The target is a DUF952 domain-containing protein from Alphaproteobacteria.

Target sequence: MTTKTAFRLATPDRWSEVMAAGSFAGDPHDVADGFIHLSAADQVEGTLVKHYNDHERLLLVEIDLSALGETVVWEKSRGGALFPHVYGEIPVSAVRGMRHVRRNEEGDWILPADLESRS

Starting binder, a small helical protein: SEEARERRRLRVKFFKAFFERMEDVESVDDALPVINLLYRMAEELGDVDLVKRIYESFIRRLREMEERGSSKEAALRLLFRFMLELRKAFARQ

Structure prediction before any mutation:
Amino acid sequence: MTTKTAFRLATPDRWSEVMAAGSFAGDPHDVADGFIHLSAADQVEGTLVKHYNDHERLLLVEIDLSALGETVVWEKSRGGALFPHVYGEIPVSAVRGMRHVRRNEEGDWILPADLESRS
Amino acid sequence: SEEARERRRLRVKFFKAFFERMEDVESVDDALPVINLLYRMAEELGDVDLVKRIYESFIRRLREMEERGSSKEAALRLLFRFMLELRKAFARQ
Repeated sequence: MTTKTAFRLATPDRWSEVMAAGSFAGDPHDVADGFIHLSAADQVEGTLVKHYNDHERLLLVEIDLSALGETVVWEKSRGGALFPHVYGEIPVSAVRGMRHVRRNEEGDWILPADLESRS
Repeated sequence: SEEARERRRLRVKFFKAFFERMEDVESVDDALPVINLLYRMAEELGDVDLVKRIYESFIRRLREMEERGSSKEAALRLLFRFMLELRKAFARQ
């Protein structure tokens, strides 16, 4: 059984299209790289800062990696940390939850307290 | 076809409504209007009898949550599961 969860950030409009389609085939940068980028719990804030700096609110979509099987490969990025990469589409049946995330008055992202995977 | 495009458009509208209304949920009491909205939209997208059974099941669950004084987080999880169950009813009908 899965003990791993990863996350995808998306606008509500983009994710509405994904839900209607039944699967997520990636955004242009995923297609260009050849796999879908996800973030582990402790990587979500970094992704927000690096790629979503001009957004005020997004969806944080929880993906069950066990539902994706062998298509999930943890690979090092230039920073040396392992990131979950999905070689294939993500069916919406792998989605376990969705939360809105938004910035506080200081411009910092407020993330759910239970996002971290802890024993 | 035009029918497939219209069905896709209605599905997108359903999910947009869900995401917008989730932002308005601050307590269990806020969930009922969302359940009612999604139910009405789903009647146009799926088997009316199946959609109604899903609706009635989740109304019962909501009443139980109201009695227990369940959290905002529990209400959001209920809405998420309701949305997913309705979605399963779209394509099969």

All structures and effects on binding described here are computed, best read as reasonable guesses from a structure prediction model, and nothing was measured.

Design 1: position 15

The first design made one substitution in the binder's helix 1, F to Y at position 15. It was predicted to be strongly damaging, so the starting design remained the baseline. F15 lay against the target's S16, M19 and A20, and Y15 touched the same three residues, but the modelled pose of the binder shifted. The two side chains differ only by a hydroxyl, so a likely reason is that this mostly nonpolar contact had no good place for an added polar group.

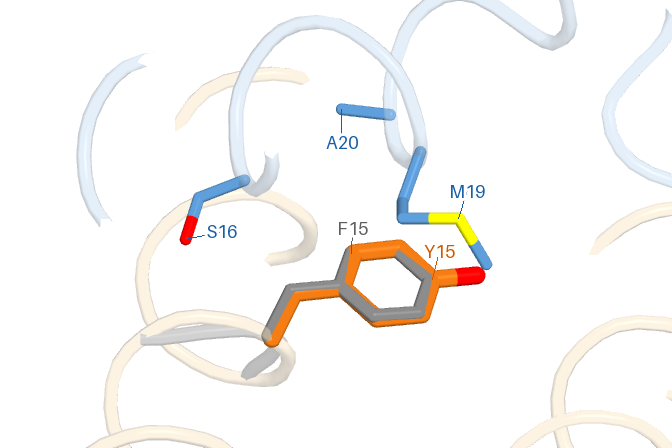
Close-up of F to Y at position 15, with the old side chain in gray, the new one in orange and the target's S16, M19 and A20 in blue. In every panel, a dashed line is a polar contact in that particular model; the text goes by what most predictions agree on, which may be fewer bonds.

Design 2: positions 27 and 80

Two substitutions were made together: S to A at position 27, in a loop, and F to V at position 80, in helix 4. The pair underperformed the baseline in silico by a wide margin and was dropped. In the baseline, S27 had no lasting contact with the target, while F80 covered the target's V95, R96, G97 and M98. With both changes, the model could not place the binder reliably. Losing the broad aromatic surface of F80 may have contributed, but the pair cannot show which substitution did the harm.

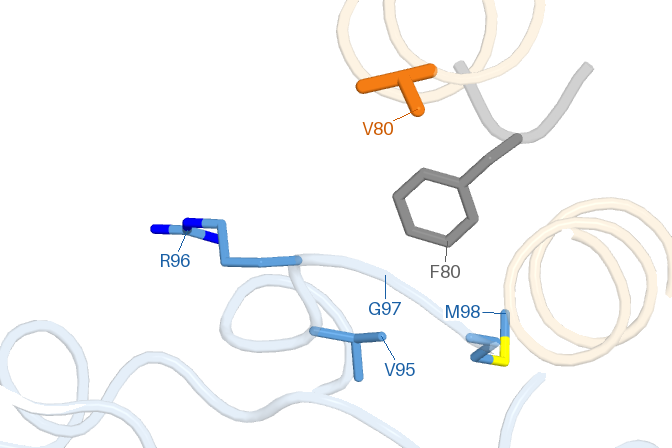
Close-up of F to V at position 80, laid onto the earlier design's pose, with the target's V95, R96, G97 and M98.

Design 3: positions 8 and 15

This design combined R to V at position 8 with F to N at position 15, both in helix 1. It was predicted to bind far worse, and the baseline stood. R8 had only grazed the target's A20, whereas F15 rested on S16, M19 and A20. Neither new residue had a dependable modelled position. N is smaller and polar, so it probably could not replace the nonpolar contact F15 made, although the effect of R8 was not separated out.

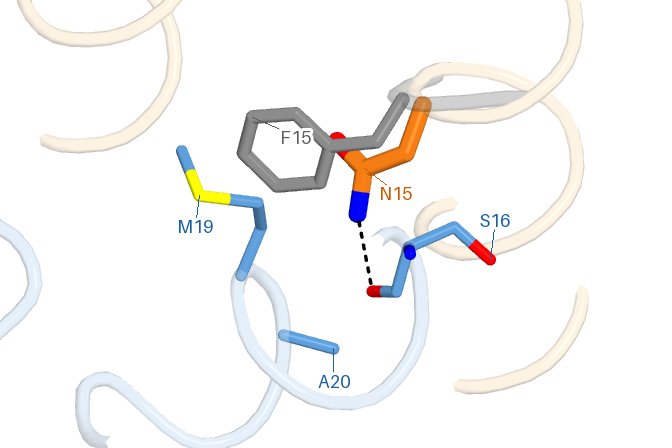
Close-up of F to N at position 15, with the target's S16, M19 and A20.

Design 4: position 16

Here the substitution was K to Y at position 16, in helix 1. It was predicted to be strongly damaging, and K16 stayed. The backbone at this position hydrogen-bonded to the target's S16 both before and after, so that link was not what changed. The new Y side chain lay against the target's P12 and D13. One plausible reason is charge: K is positive and could suit the acidic D13, while Y is neutral and bulky.

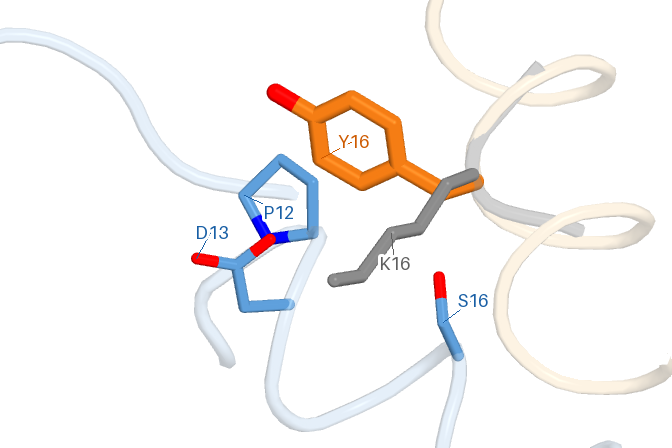
Close-up of K to Y at position 16, with the target's P12, D13 and S16.

Design 5: positions 19 and 87

Two substitutions came together: F to I at position 19, in helix 1, and R to Q at position 87, in helix 4. The pair outperformed the baseline in silico and became the new baseline. I19 kept contact with the target's P12, S16, L59 and M98 but left W15, and its backbone still hydrogen-bonded to H100. Q87 still touched V92 but lost the side-chain hydrogen bond of R87 to the backbone of M19. Elsewhere, the binder's K16 formed a salt bridge with D13, and its M22 reached M98. Those new contacts may explain the gain, but credit cannot be divided between the two substitutions.

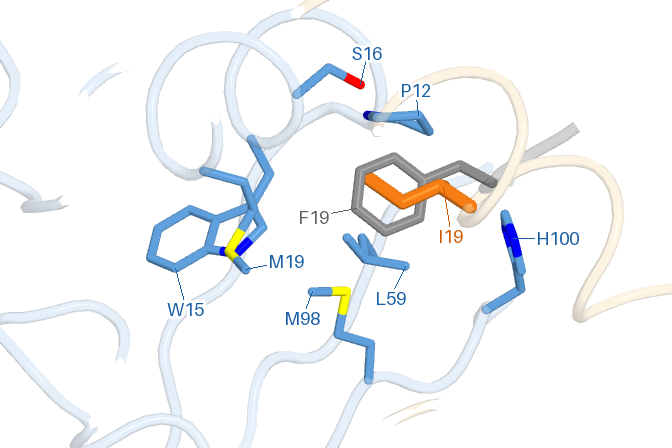
Close-up of F to I at position 19, with the target's P12, W15, S16, M19, L59, M98 and H100.

Design 6: positions 12 and 23

Both substitutions were in helix 1: V to I at position 12 and E to Q at position 23. Together they were predicted to be tolerated, with no real change, and the baseline was kept. I12 touched the target's E17 and A20 just as V12 had. E23 had formed salt bridges with R57 and R102; the uncharged Q23 instead hydrogen-bonded to R102, and both versions lay against H100. That remaining polar link may have partly made up for the lost charge.

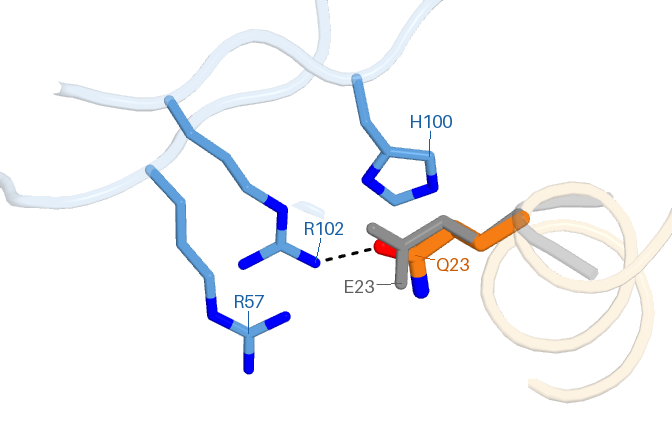
Close-up of E to Q at position 23, with the target's R57, H100 and R102.

Design 7: positions 18 and 73

This design paired F to Q at position 18, in helix 1, with E to D at position 73, in helix 4. It was predicted to bind far worse and was set aside. F18 had made only slight contact with the target's M98, and E73 had no lasting contact, so lost target contacts do not explain the size of the drop. The model found no trustworthy position for either new residue. Swapping a large nonpolar side chain for a polar one is the more drastic change, but the two effects were not isolated.

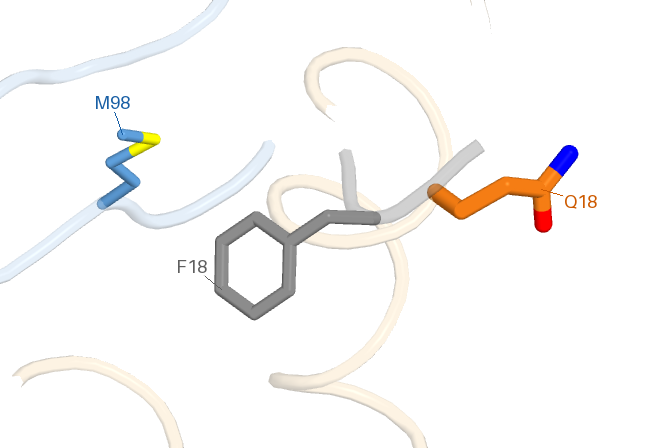
Close-up of F to Q at position 18, laid onto the earlier design's pose, with the target's M98.

Design 8: position 28

The substitution was V to P at position 28, in helix 2. It was predicted to be neutral, and the baseline did not change. Neither V28 nor P28 had a lasting contact with the target. Elsewhere, the binder's R8 gained a salt bridge with the target's E17, while the backbone of K16 lost its hydrogen bond to S16. These changes may have offset each other.

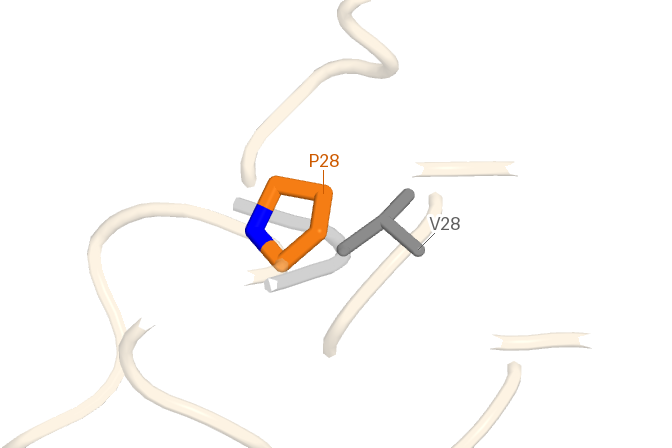
Close-up of V to P at position 28, where no target residue is close enough to be drawn.

Design 9: position 80

Position 80 in helix 4 was changed again, this time from F to M alone. The model rated the result about equal to the baseline, which was retained. M80 kept contact with the target's V95, G97 and M98 and lost only R96. M is also large and nonpolar, which probably explains why the swap was tolerated.

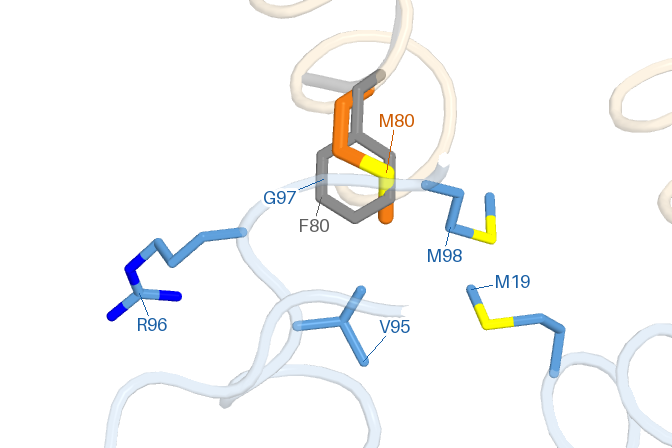
Close-up of F to M at position 80, with the target's M19, V95, R96, G97 and M98.

Design 10: position 20

In helix 1, E was changed to D at position 20. The substitution was predicted to be advantageous, and D20 was carried into the new baseline. E20 had no lasting contact with the target, and D20 only brushed P12. The binder's K16 also came to rest against D13. The negative charge was kept on a shorter side chain, but these small contact changes do not fully explain the gain.

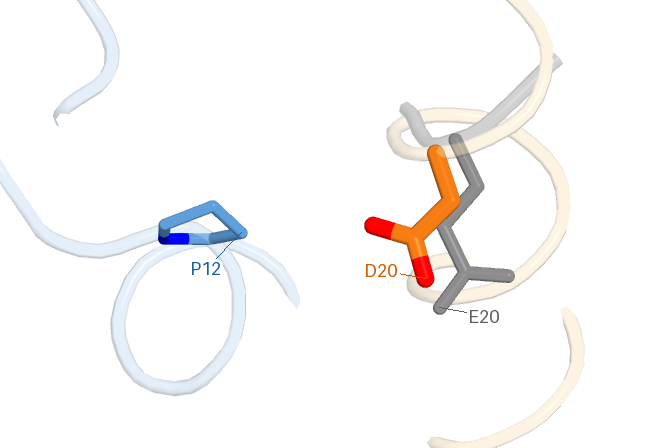
Close-up of E to D at position 20, with the target's P12.

Design 11: positions 73 and 80

Two helix 4 substitutions were combined: E to Y at position 73 and F to M at position 80. The pair was predicted to bind worse, and the baseline held. E73 had lightly touched the target's R99 and D114; Y73 lay against R99 only. M80 again gave up R96 while keeping V95, G97 and M98. Since F to M had been neutral alone on an earlier baseline, suspicion falls on Y73, which lacks the negative charge that could suit R99. That remains an inference.

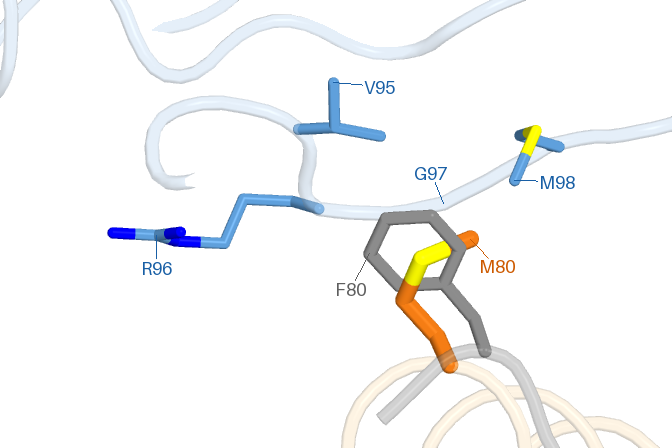
Close-up of F to M at position 80, with the target's V95, R96, G97 and M98.

Design 12: position 11

The substitution was R to E at position 11, in helix 1. It was predicted to be damaging, so R11 stayed. Both side chains made the same slight contact with the target's A20, so the contacts do not explain the loss. The clearest chemical difference is the reversal from positive to negative charge, which may be unfavorable here.

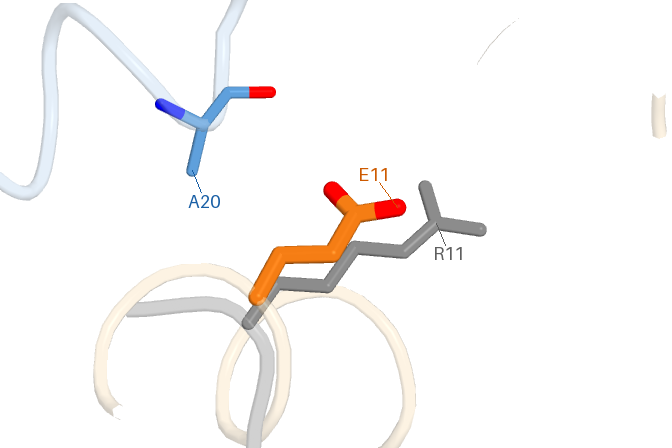
Close-up of R to E at position 11, with the target's A20.

Design 13: position 80

F was changed to V at position 80 in helix 4, now without any other substitution. It was predicted to bind better, and V80 joined the baseline. V80 kept the target's G97 and M98 but let go of V95 and R96, and the binder's E73 now sat near the like-charged D114. By contacts alone, this looks like a loss. Perhaps the smaller nonpolar side chain fitted more easily. The earlier failure of V80 alongside A27 came on a different baseline, so either A27 or that background could have been responsible.

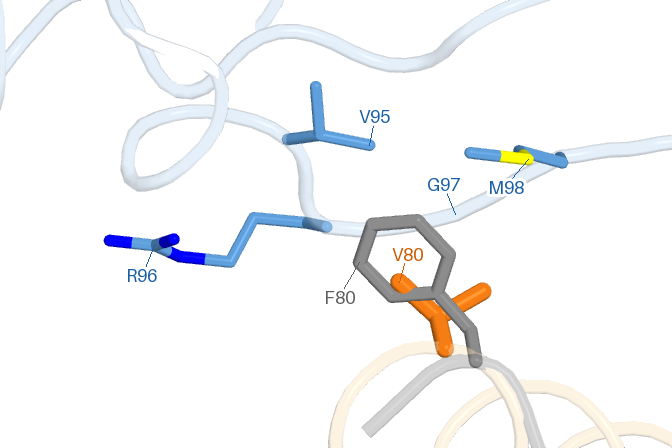
Close-up of F to V at position 80, with the target's V95, R96, G97 and M98.

Design 14: positions 72 and 77

Two more helix 4 positions changed together: K to I at position 72 and R to W at position 77. The pair was predicted to be tolerated, without improvement, and was not kept. Losing K72 removed a positive charge close to the target's R99. Losing R77 cost a salt bridge with E62 and a side-chain hydrogen bond to the backbone of R96, but also removed a positive charge near R118. W77 only skimmed R96, while the binder's R8 gained contact with A20 and A21. Gains and losses may have balanced.

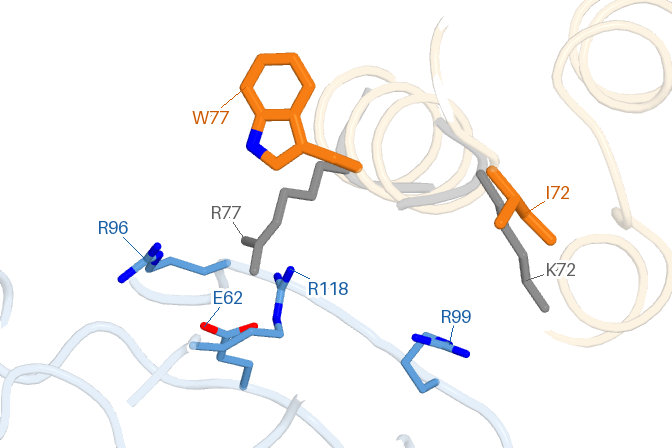
Close-up of R to W at position 77 and K to I at position 72, with the target's E62, R96, R99 and R118.

Design 15: position 84

The substitution was L to I at position 84, in helix 4. It was predicted to perform about as well as the baseline, which stayed in place. L84 touched the target's V92; I84 touched V92, S93 and V95, and the binder's Q87 gained contact with G22. The two side chains are similar in size and equally nonpolar, which fits the small effect, and the extra contacts brought no predicted gain.

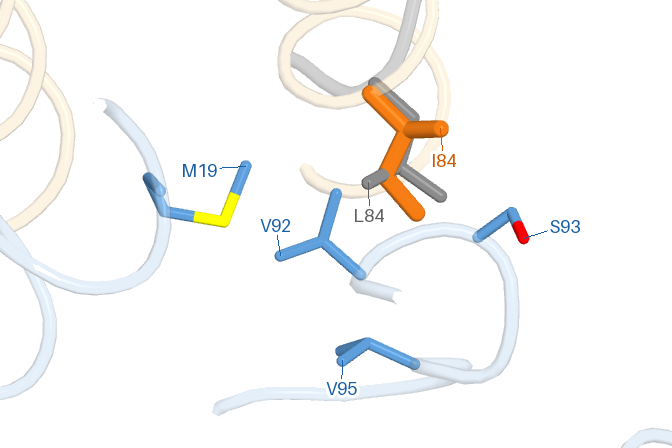
Close-up of L to I at position 84, with the target's M19, V92, S93 and V95.

Design 16: position 28

V to P at position 28, in helix 2, was tried again, now on the improved baseline. Once more it was predicted to be neutral, and V28 was kept. Neither residue had a lasting contact with the target, which fits the lack of effect.

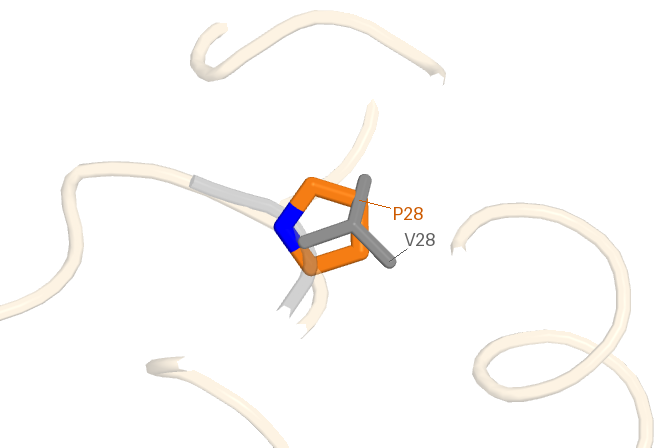
Close-up of V to P at position 28, where no target residue is close enough to be drawn.

The overall best

The best design was the baseline reached with V80. It carried I19, D20, V80 and Q87, and was predicted to bind far better than the starting design.

Best design: SEEARERRRLRVKFFKAFIDRMEDVESVDDALPVINLLYRMAEELGDVDLVKRIYESFIRRLREMEERGSSKEAALRLLVRFMLELQKAFARQ

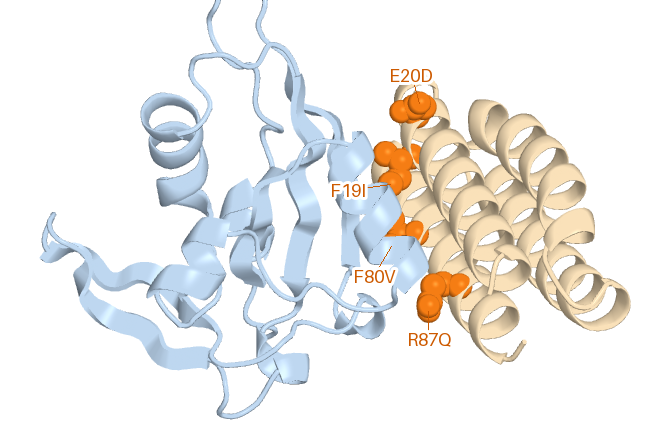
The whole final complex, with the target in pale blue, the binder in pale orange and the side chains that differ from the start as orange spheres.

What this target wants from a binder

The predictions favor two helices that present nonpolar side chains, with charged residues around them. In helix 1, F15 is best kept against the target's S16, M19 and A20: adding a hydroxyl was predicted to be strongly damaging, and N failed too, though alongside another change. Position 19 accepted I, whose backbone kept its hydrogen bond to H100, but that gain was shared with Q87. K16 should stay positive beside D13, since Y was strongly disfavored. D is favored at position 20, for reasons the contacts leave unclear, and a negative charge at position 11 is best avoided.

In helix 4, position 80 wants a nonpolar side chain against G97 and M98. F and M were comparable, and V was predicted to be best once the other gains were in place. L or I suits position 84, beside V92. E73 is the safer choice near R99 and R118, although both alternatives were tested only in pairs.

Some positions are more forgiving. Q at position 23 kept a polar link to R102 and was tolerated together with I12, and position 28, away from the target, accepted P twice. The broader lesson is that more contacts did not always mean better predicted binding: V80 touched less and gained, while I84 touched more and did not.